Scientist: A tyrosine sits on one of the target's helices, just before a proline. What protein is this, and what faces it?

Colleague: The target is an amidohydrolase from an unclassified Rhodanobacter, possibly just one domain of it, and the binder is a nanobody. Every structure and effect we discuss is a prediction, with no binding measurements behind it.

Scientist: Here are the sequences, each numbered straight along its chain, without an antibody scheme.

Target: MFATREELQRRLIKLEANMPWLVKEYPDKAHFYPEFSSYADEITGKASPEDVEWATSELSRILIKFGVVDDFAP

Starting nanobody: QVQLVESGGGLVQAGGSLRLSCAASGATVSDYVITWFRQAPGKEREFVAAVISRGGLTTYLPSVKGRFTISRDNAKNTVYLQMSSLKPEDTAVYYCGGAERRGIPGRPRKIYWGQGTQVTVSS

This is the structural model for those sequences.
């Protein structure tokens, strides 16, 4: 069944708190993304259709905040 | 034994399209995080696209976003990279790499690499 938005928010907070360790430990994206996906699966994979866009946006925000995904600036 | 095999590369004119395939054997593709990379002569390997969640979250290199689409076909145990609006700067050997979605505590994930498929875009 779907996780509540409240539970998804808790998982996002935990992931965001762990991001410094993940980025330091896995500087190569070939290793980073599998580790990140463990957290992402428990978030967007459990999101209701109503919550999935928000949860995806939050995952993207976290990736940008910690410099994993570059902005599209020429 | 987990094996990834790329196919679909070739010579194409600028503006053209190609679809790359990354076929998995010895593993179920949905249990893996599959990532496309490319390496042009004289350059470091560059991330291109990934399907990073079981629910299908995708990420892309900014310069290919809107032109390339990554997808997963679980029935064919294959990940595709649909490339359109190709440019000469997309010329590279394209690799797929895969790692188990679920890790084992205290154990680094092994990355399985394919052999690569050459994509050449002429002007």
């Amino acid at each position: 069944m779907f996780a509540t938005r409240e539970e998804l928010q808790r998982r996002l907070i935990k992931l965001e708190a762990n991001m410094p360790w993940l980025v330091k430990e896995y500087p190569d994206k070939a290793h980073f993304y599998p580790e990140f996906s463990s957290y992402a699966d428990e978030i967007t994979g459990k999101a209701s259709p109503e919550d999935v866009e928000w949860a995806t946006s939050e995952l993207s925000r976290i990736l940008i905040k910690f410099g994993v995904v570059d902005d599209f600036a020429p | 034994q987990v094996q990834l095999v790329e196919s679909g590369g070739g010579l194409v004119q600028a503006g053209g399209s190609l679809r790359l395939s990354c076929a998995a054997s010895g593993a179920t593709v949905s249990d893996y995080v599959i990532t496309w990379f490319r390496q042009a002569p004289g350059k470091e390997r560059e991330f291109v696209a990934a399907v990073i969640s079981r629910g299908g979250l995708t990420t892309y290199l900014p310069s290919v976003k809107g032109r390339f689409t990554i997808s997963r076909d679980n029935a064919k145990n294959t990940v595709y990279l649909q490339m359109s609006s190709l440019k000469p700067e997309d010329t590279a050997v394209y690799y797929c790499g895969g790692a188990e979605r679920r890790g084992i505590p205290g154990r680094p994930r092994k990355i399985y690499w394919g052999q690569g498929t050459q994509v050449t875009v002429s002007s």

How do they meet?

Colleague: That tyrosine is the target's Tyr33, flanked by the nanobody's Val33, Phe47, Ala50 and Ile52. The nanobody's CDR3 loop runs past the target's Pro34, Glu35, Ser38 and Asp41. Each trial mutates the template, our best nanobody so far, and is compared with it.

Scientist: The first trial changes alanine 99 to tryptophan, in CDR3. What happens?

Colleague: It is predicted to be severely damaging. Ala99 rests against the target's Pro34, and with tryptophan the complex has no dependable arrangement. A large indole ring probably cannot fit where a methyl group sits.

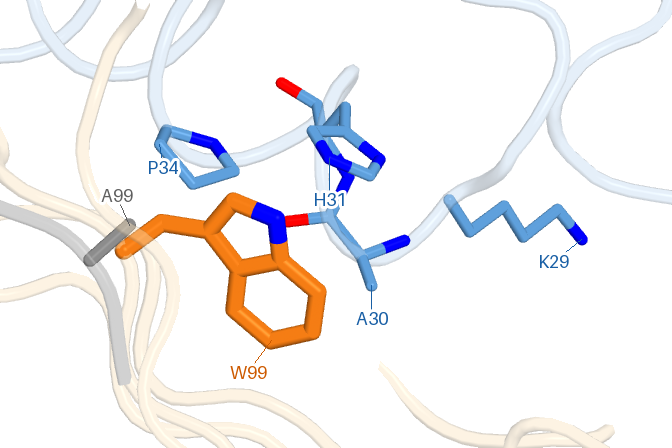
Alanine 99 to tryptophan, overlaid on the earlier pose near the target's Ala30, His31 and Pro34, with the old side chain gray, the new one orange and target residues blue. Dashes in these pictures mark polar contacts in a single prediction; the text follows the consensus of the predictions, so the two can differ.

Scientist: What about isoleucine 52 to methionine, in CDR2?

Colleague: That is predicted to be tolerated, with no real gain. Methionine, also hydrophobic, keeps isoleucine's contacts with the target's Tyr33 and Phe36, although the nanobody's Arg54 loses its backbone hydrogen bond to Asp41. The starting design remains the template.

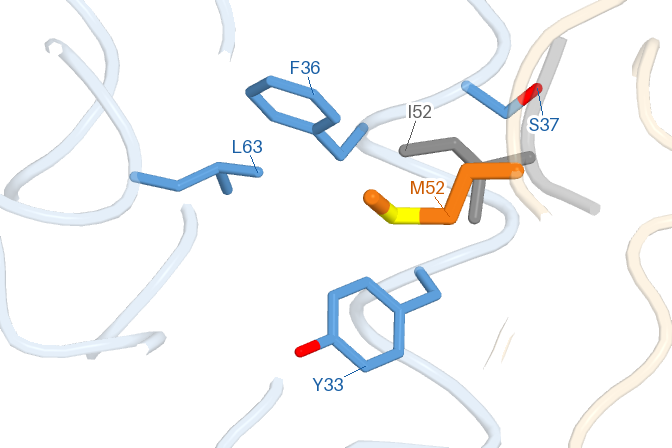
Isoleucine 52 to methionine, beside the target's Tyr33 and Phe36.

Scientist: And arginine 101 to serine, in CDR3?

Colleague: The modelled interaction is about unchanged, so the template stays. Arginine forms a salt bridge with the target's Asp41 and a backbone hydrogen bond to Ser38. Serine hydrogen bonds to both, which suggests that the positive charge is dispensable.

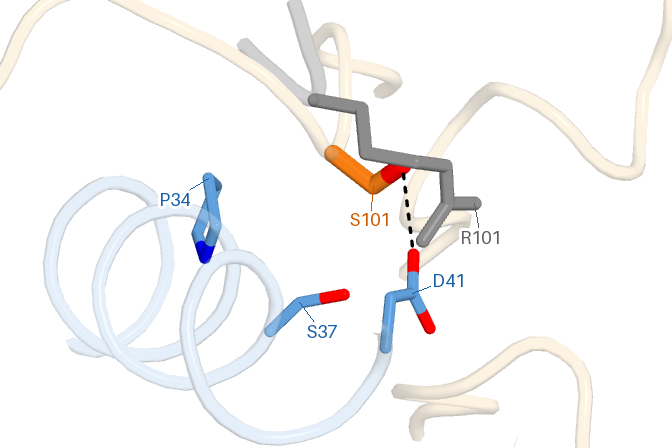
Arginine 101 to serine, with the target's Pro34, Ser37 and Asp41.

Scientist: How does threonine 59 to phenylalanine fare, in CDR2?

Colleague: It is predicted to bind about as well, and is not kept. Threonine only grazes the target's Tyr33 and Leu63, whereas the ring lies against Ser60, Leu63 and Val69. The contacts don't explain why that extra coverage brings no benefit.

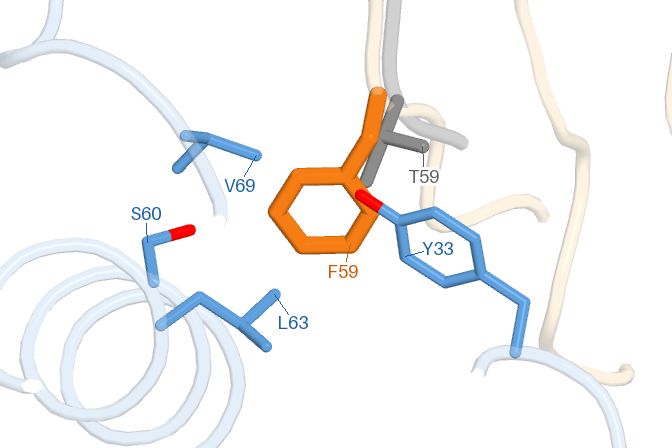
Threonine 59 to phenylalanine, among the target's Tyr33, Ser60, Leu63 and Val69.

Scientist: Suppose we change serine 53 to glycine and leucine 57 to asparagine, both in CDR2.

Colleague: The pair is predicted to be neutral, leaving the template as it is. Position 53 skims the target with either residue. Position 57 trades a hydrophobic contact with the target's Leu59 for hydrogen bonds to Thr44 and Thr56, perhaps an even exchange.

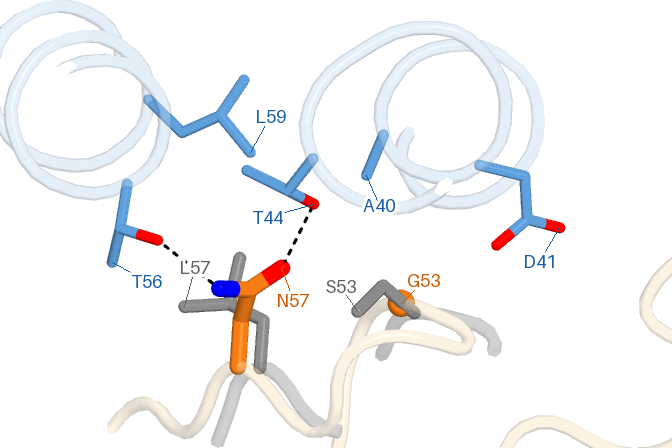
Serine 53 to glycine and leucine 57 to asparagine, near the target's Asp41, Thr44, Thr56 and Leu59.

Scientist: In the same loop, what of isoleucine 52 to leucine with arginine 54 to valine?

Colleague: The modelled interaction gets stronger, and this becomes the template. Leu52 still meets the target's Tyr33 and Phe36 and adds a backbone hydrogen bond to Ser37. Val54 keeps the backbone bond to Asp41 and now nestles against that residue. The nanobody's Ser53 gains contact with Ala40 and a hydrogen bond to Thr44, while its Val33 leaves Tyr33. The loop may sit more snugly, but neither mutation can take the credit alone.

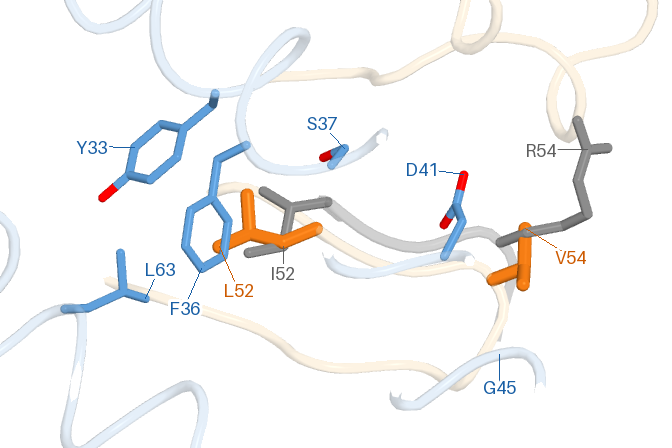
Isoleucine 52 to leucine and arginine 54 to valine, with the target's Tyr33, Phe36, Ser37 and Asp41.

Scientist: From there, leucine 52 to serine together with isoleucine 111 to arginine, in CDR3?

Colleague: That variant is predicted to bind far worse. In the template, Leu52 covers the target's aromatic pair and Ile111 lies on its Ala30 and His31. With both made polar, no reliable binding arrangement emerges, and this trial cannot apportion the blame.

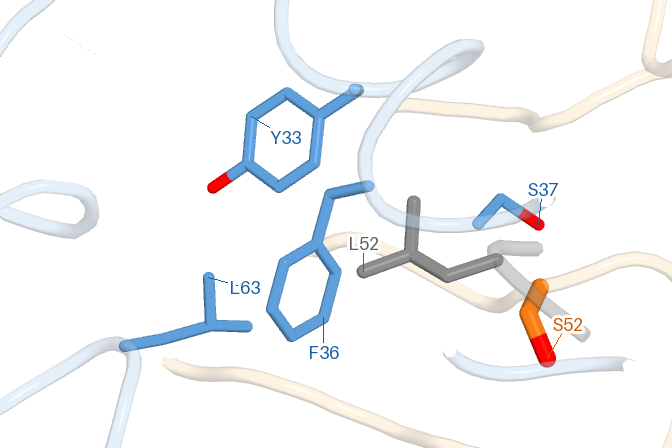
Leucine 52 to serine, near the target's Tyr33, Phe36 and Ser37.

Scientist: Would valine 54 to lysine make a difference?

Colleague: It weakens the modelled interaction. The backbone bond to the target's Asp41 survives, but valine's close fit is lost and no salt bridge replaces it. The nanobody's Ser53 also lets go of Ala40 and Thr44. A compact nonpolar group seems more useful here than a long, charged one, even beside an acid.

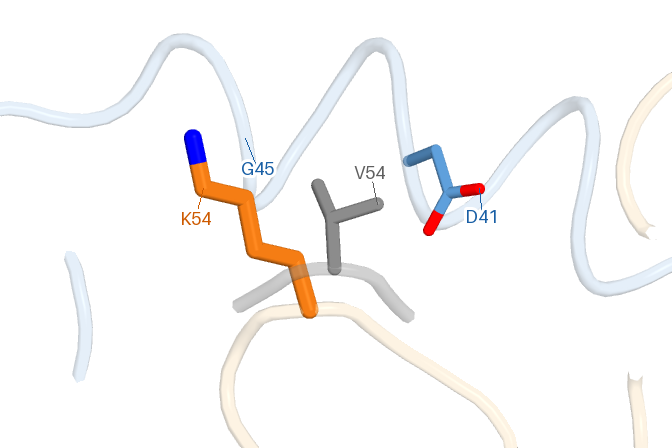
Valine 54 to lysine, beside the target's Asp41 and Gly45.

Scientist: Next door in CDR2, what does glycine 55 to leucine do?

Colleague: It is predicted to bind worse, so the template keeps glycine. Glycine hardly reaches the target's Thr44, while leucine presses on Thr44 and the target's Val52. The nanobody's Val33 regains Tyr33 and its Arg101 bonds to Ser37, but its Ser53 loses Ala40 and Thr44. In this setting, the added bulk may unseat part of the loop.

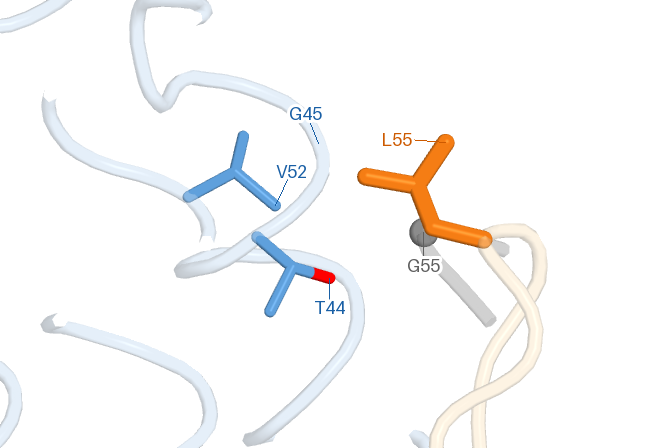
Glycine 55 to leucine, with the target's Thr44, Gly45 and Val52.

Scientist: What about leucine 52 to serine by itself?

Colleague: The modelled interaction gets much weaker. Serine holds no lasting contact where leucine meets the target's Tyr33, Phe36 and Ser37. The nanobody's Ser53 loses its contacts too, and framework Arg45 loses a salt bridge to Asp28, though framework Phe37 picks up Lys29. Serine is probably too small and polar to cover those rings.

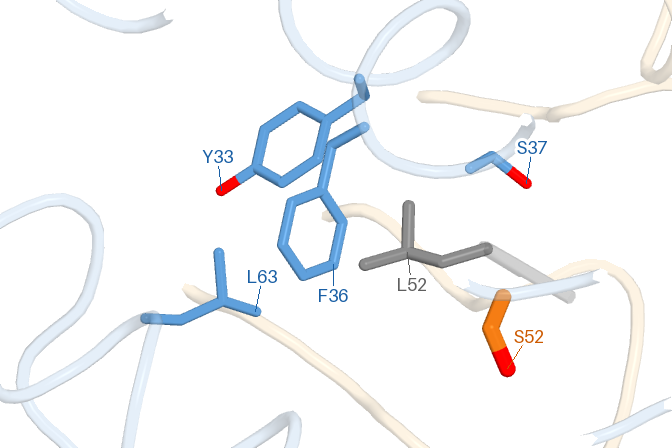
Leucine 52 to serine, facing the target's Tyr33, Phe36, Ser37 and Leu63.

Scientist: And isoleucine 111 to lysine?

Colleague: The predicted damage is large. Lysine still touches the target's His31 but gives up Ala30, as does the nanobody's Trp113. Alanine's methyl group offers nothing to a charge, so this patch likely prefers a hydrophobic partner.

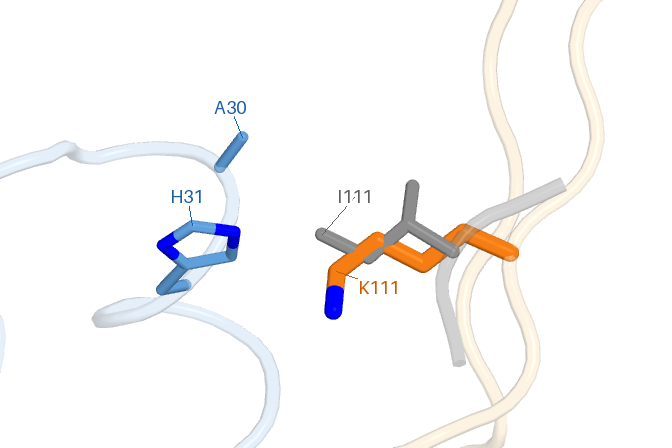
Isoleucine 111 to lysine, by the target's Ala30 and His31.

Scientist: Take leucine 52 to tyrosine with arginine 109 to leucine, in CDR3.

Colleague: Together they are predicted to be highly damaging, and the model finds no convincing complex. Tyrosine may crowd the target's rings that Leu52 covers. Removing Arg109 also removes its salt bridge to the target's Glu35, hydrogen bond to Ser38 and contact with Pro34. Either mutation could be responsible.

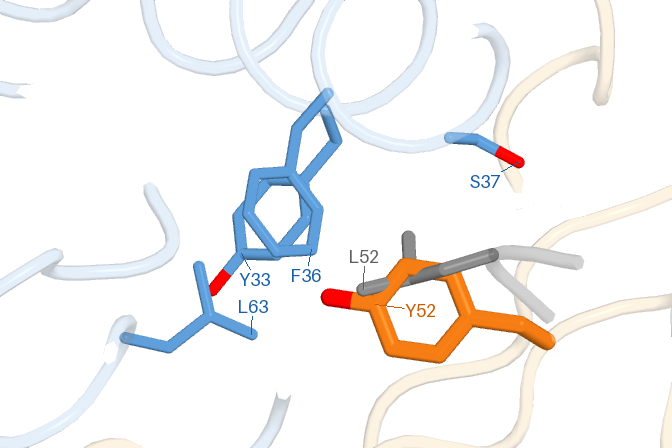
Leucine 52 to tyrosine, against the target's Tyr33, Phe36 and Leu63.

Scientist: How about arginine 101 to phenylalanine?

Colleague: That is predicted to be advantageous, and it joins Leu52 and Val54 in the template. The salt bridge to the target's Asp41 goes, but the ring spreads over Pro34, Ser37, Ser38 and Asp41. The nanobody's Val33 and Ala50 gain Tyr33 and its Val54 gains Ser37, while Ser53's contacts and Val54's backbone bond disappear. Since serine also substitutes for arginine without penalty, covering this helix face seems to matter more than pairing charges.

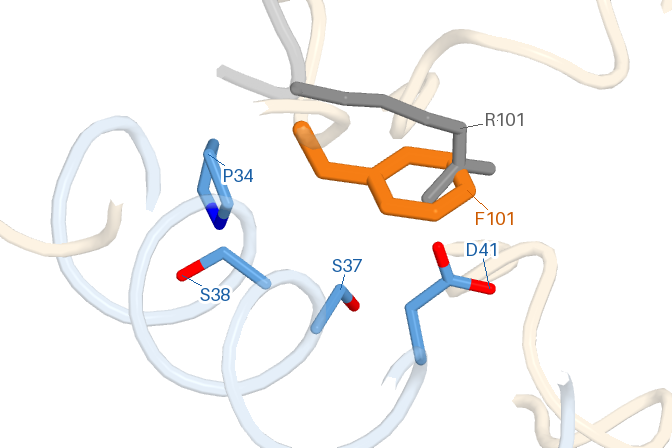
Arginine 101 to phenylalanine, over the target's Pro34, Ser37, Ser38 and Asp41.

Scientist: What follows from isoleucine 111 to asparagine?

Colleague: Predicted binding is far worse. Isoleucine's fit against the target's Ala30 and His31 gives way to a complex that cannot be modelled with confidence. Asparagine is uncharged, so the trouble it shares with lysine is probably the loss of a nonpolar side chain.

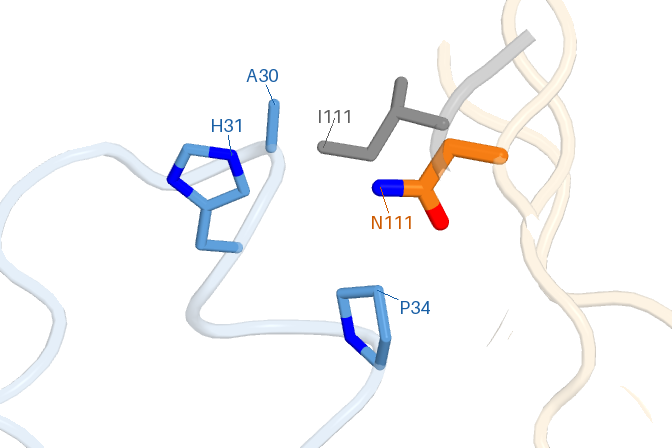
Isoleucine 111 to asparagine, near the target's Ala30, His31 and Pro34.

Scientist: Now leucine 52 to isoleucine, plus valine 54 to serine?

Colleague: The modelled interaction weakens sharply. Ile52 keeps leucine's partners, but Ser54 swaps valine's fit against the target's Ser37, Ala40 and Asp41 for a hydrogen bond to Asp41. The nanobody shifts, and its CDR3 suffers: Phe101 leaves Pro34, Pro105 leaves Tyr39, and Gly106 loses a backbone bond to Glu35.

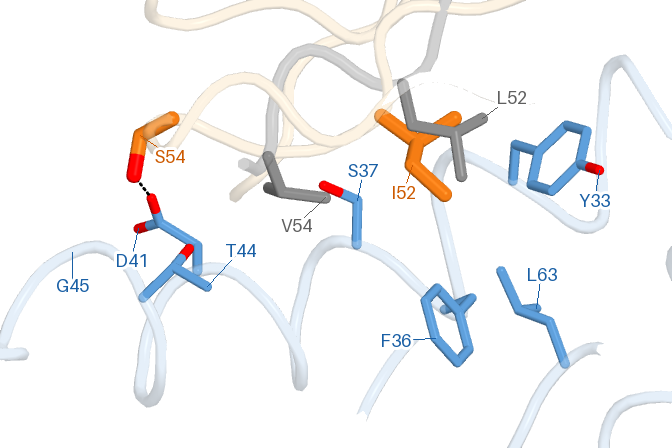
Leucine 52 to isoleucine and valine 54 to serine, with the target's Tyr33, Phe36, Ser37 and Asp41.

Scientist: And valine 54 to serine alone?

Colleague: It is predicted to bind worse, though less drastically than the pair. Serine gives up the target's Ser37, Ala40 and Asp41 and merely brushes Thr44, while the nanobody's Leu52 loses its backbone bond to Ser37. Valine's methyl groups apparently help seat the loop, and the comparison suggests that Ile52 adds a cost alongside Ser54.

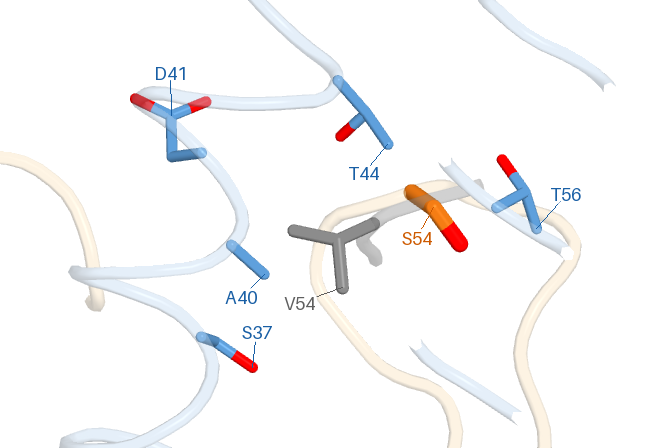
Valine 54 to serine, near the target's Ser37, Ala40, Asp41 and Thr44.

Scientist: What if leucine 52 to isoleucine comes with phenylalanine 101 to tyrosine?

Colleague: That combination is predicted to be very damaging. Ile52 loses the target's Phe36, and Tyr101 loses Pro34 and Ser38. The nanobody's Val54 and Pro105 also shed contacts, despite gains by its Lys65 on Ala73 and Arg109 on Glu35. Different branching and an added hydroxyl might each disturb a close fit, but their effects are not separated here.

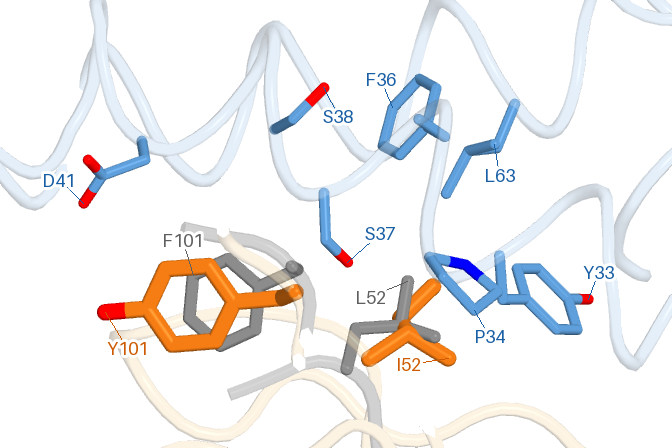
Leucine 52 to isoleucine and phenylalanine 101 to tyrosine, along the target's Tyr33, Pro34, Phe36, Ser37, Ser38 and Asp41.

Scientist: Consider valine 33 to proline, in CDR1, with phenylalanine 101 to leucine.

Colleague: The variant is expected to bind much worse. Val33 normally touches the target's Tyr33 and Pro34, and Phe101 also covers Pro34, but the variant has no trustworthy placement. Proline could distort the backbone, or leucine could cover too little of the helix.

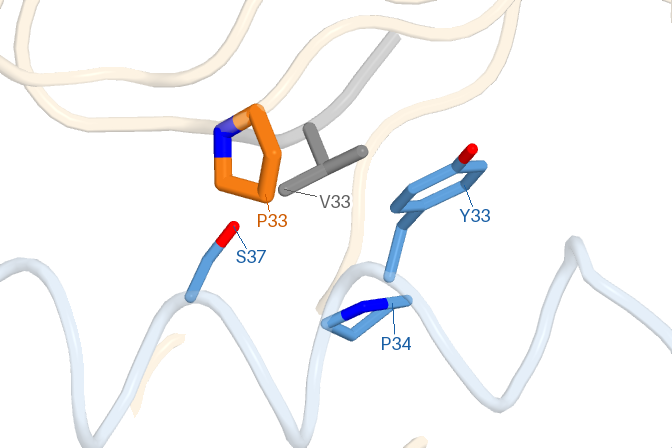
Valine 33 to proline, beside the target's Tyr33, Pro34 and Ser37.

Scientist: What does glycine 55 to leucine do on the template carrying Phe101?

Colleague: Here the modelled interaction gets stronger, and the mutation is kept. Glycine just skirts the target's Thr44 and Thr56, whereas leucine settles against Thr56 and the target's hydrophobic Leu59. The nanobody's Thr59 trades a hydrogen bond with Tyr33 for one with Asp70's backbone, and its Pro105 gains Glu42, although Leu52 loses Phe36 and its bond to Ser37. The earlier trial of this mutation differs only in having Arg101, so Phe101 probably positions the nanobody to offer leucine a better landing place.

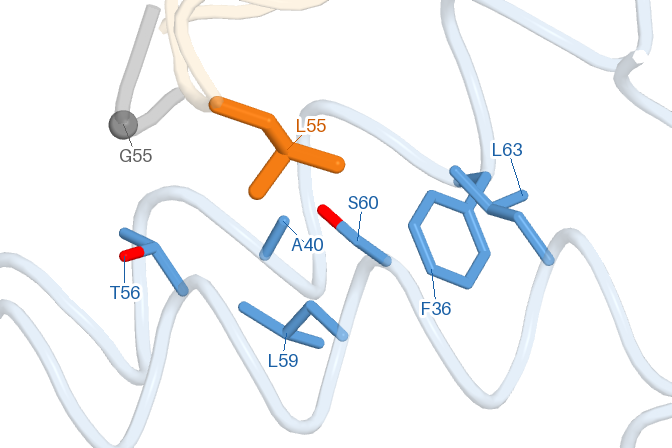
Glycine 55 to leucine, near the target's Phe36, Ala40, Thr56 and Leu59.

Scientist: Which design comes out best overall?

Colleague: That last one, carrying Leu52, Val54, Leu55 and Phe101. It is predicted to bind far better than the start, with a confidently modelled interface.

Final nanobody: QVQLVESGGGLVQAGGSLRLSCAASGATVSDYVITWFRQAPGKEREFVAAVLSVLGLTTYLPSVKGRFTISRDNAKNTVYLQMSSLKPEDTAVYYCGGAEFRGIPGRPRKIYWGQGTQVTVSS

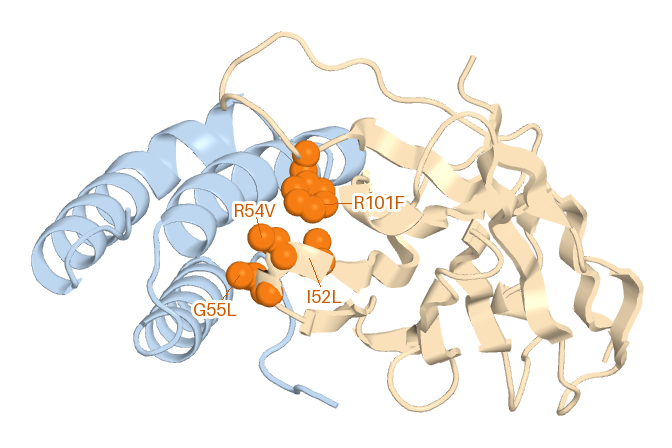
The whole final complex, with the target pale blue, the nanobody pale orange and side chains that differ from the start as orange spheres.

Scientist: So what does this target want from a binder?

Colleague: The predictions favor nonpolar cover along its central helix. That means binder Leu52 against the target's Tyr33, a compact Val54 against Ser37, Ala40 and Asp41, and the ring of Phe101 over Pro34, Ser37 and Asp41. They also favor a small residue at binder position 99 and a hydrophobic Ile111 over the target's Ala30 and His31. Binder Leu55 helps once Phe101 is present, reaching the target's Thr56 and Leu59.

Around that core, the final model pairs the binder's Arg45, Lys65, Arg102 and Arg109 with the target's Asp28, Asp70, Asp41 and Glu35, respectively, though no trial isolates those salt bridges. In the binder, the predictions argue against tryptophan at 99, serine at 52, serine or lysine at 54, and polar or charged side chains at 111.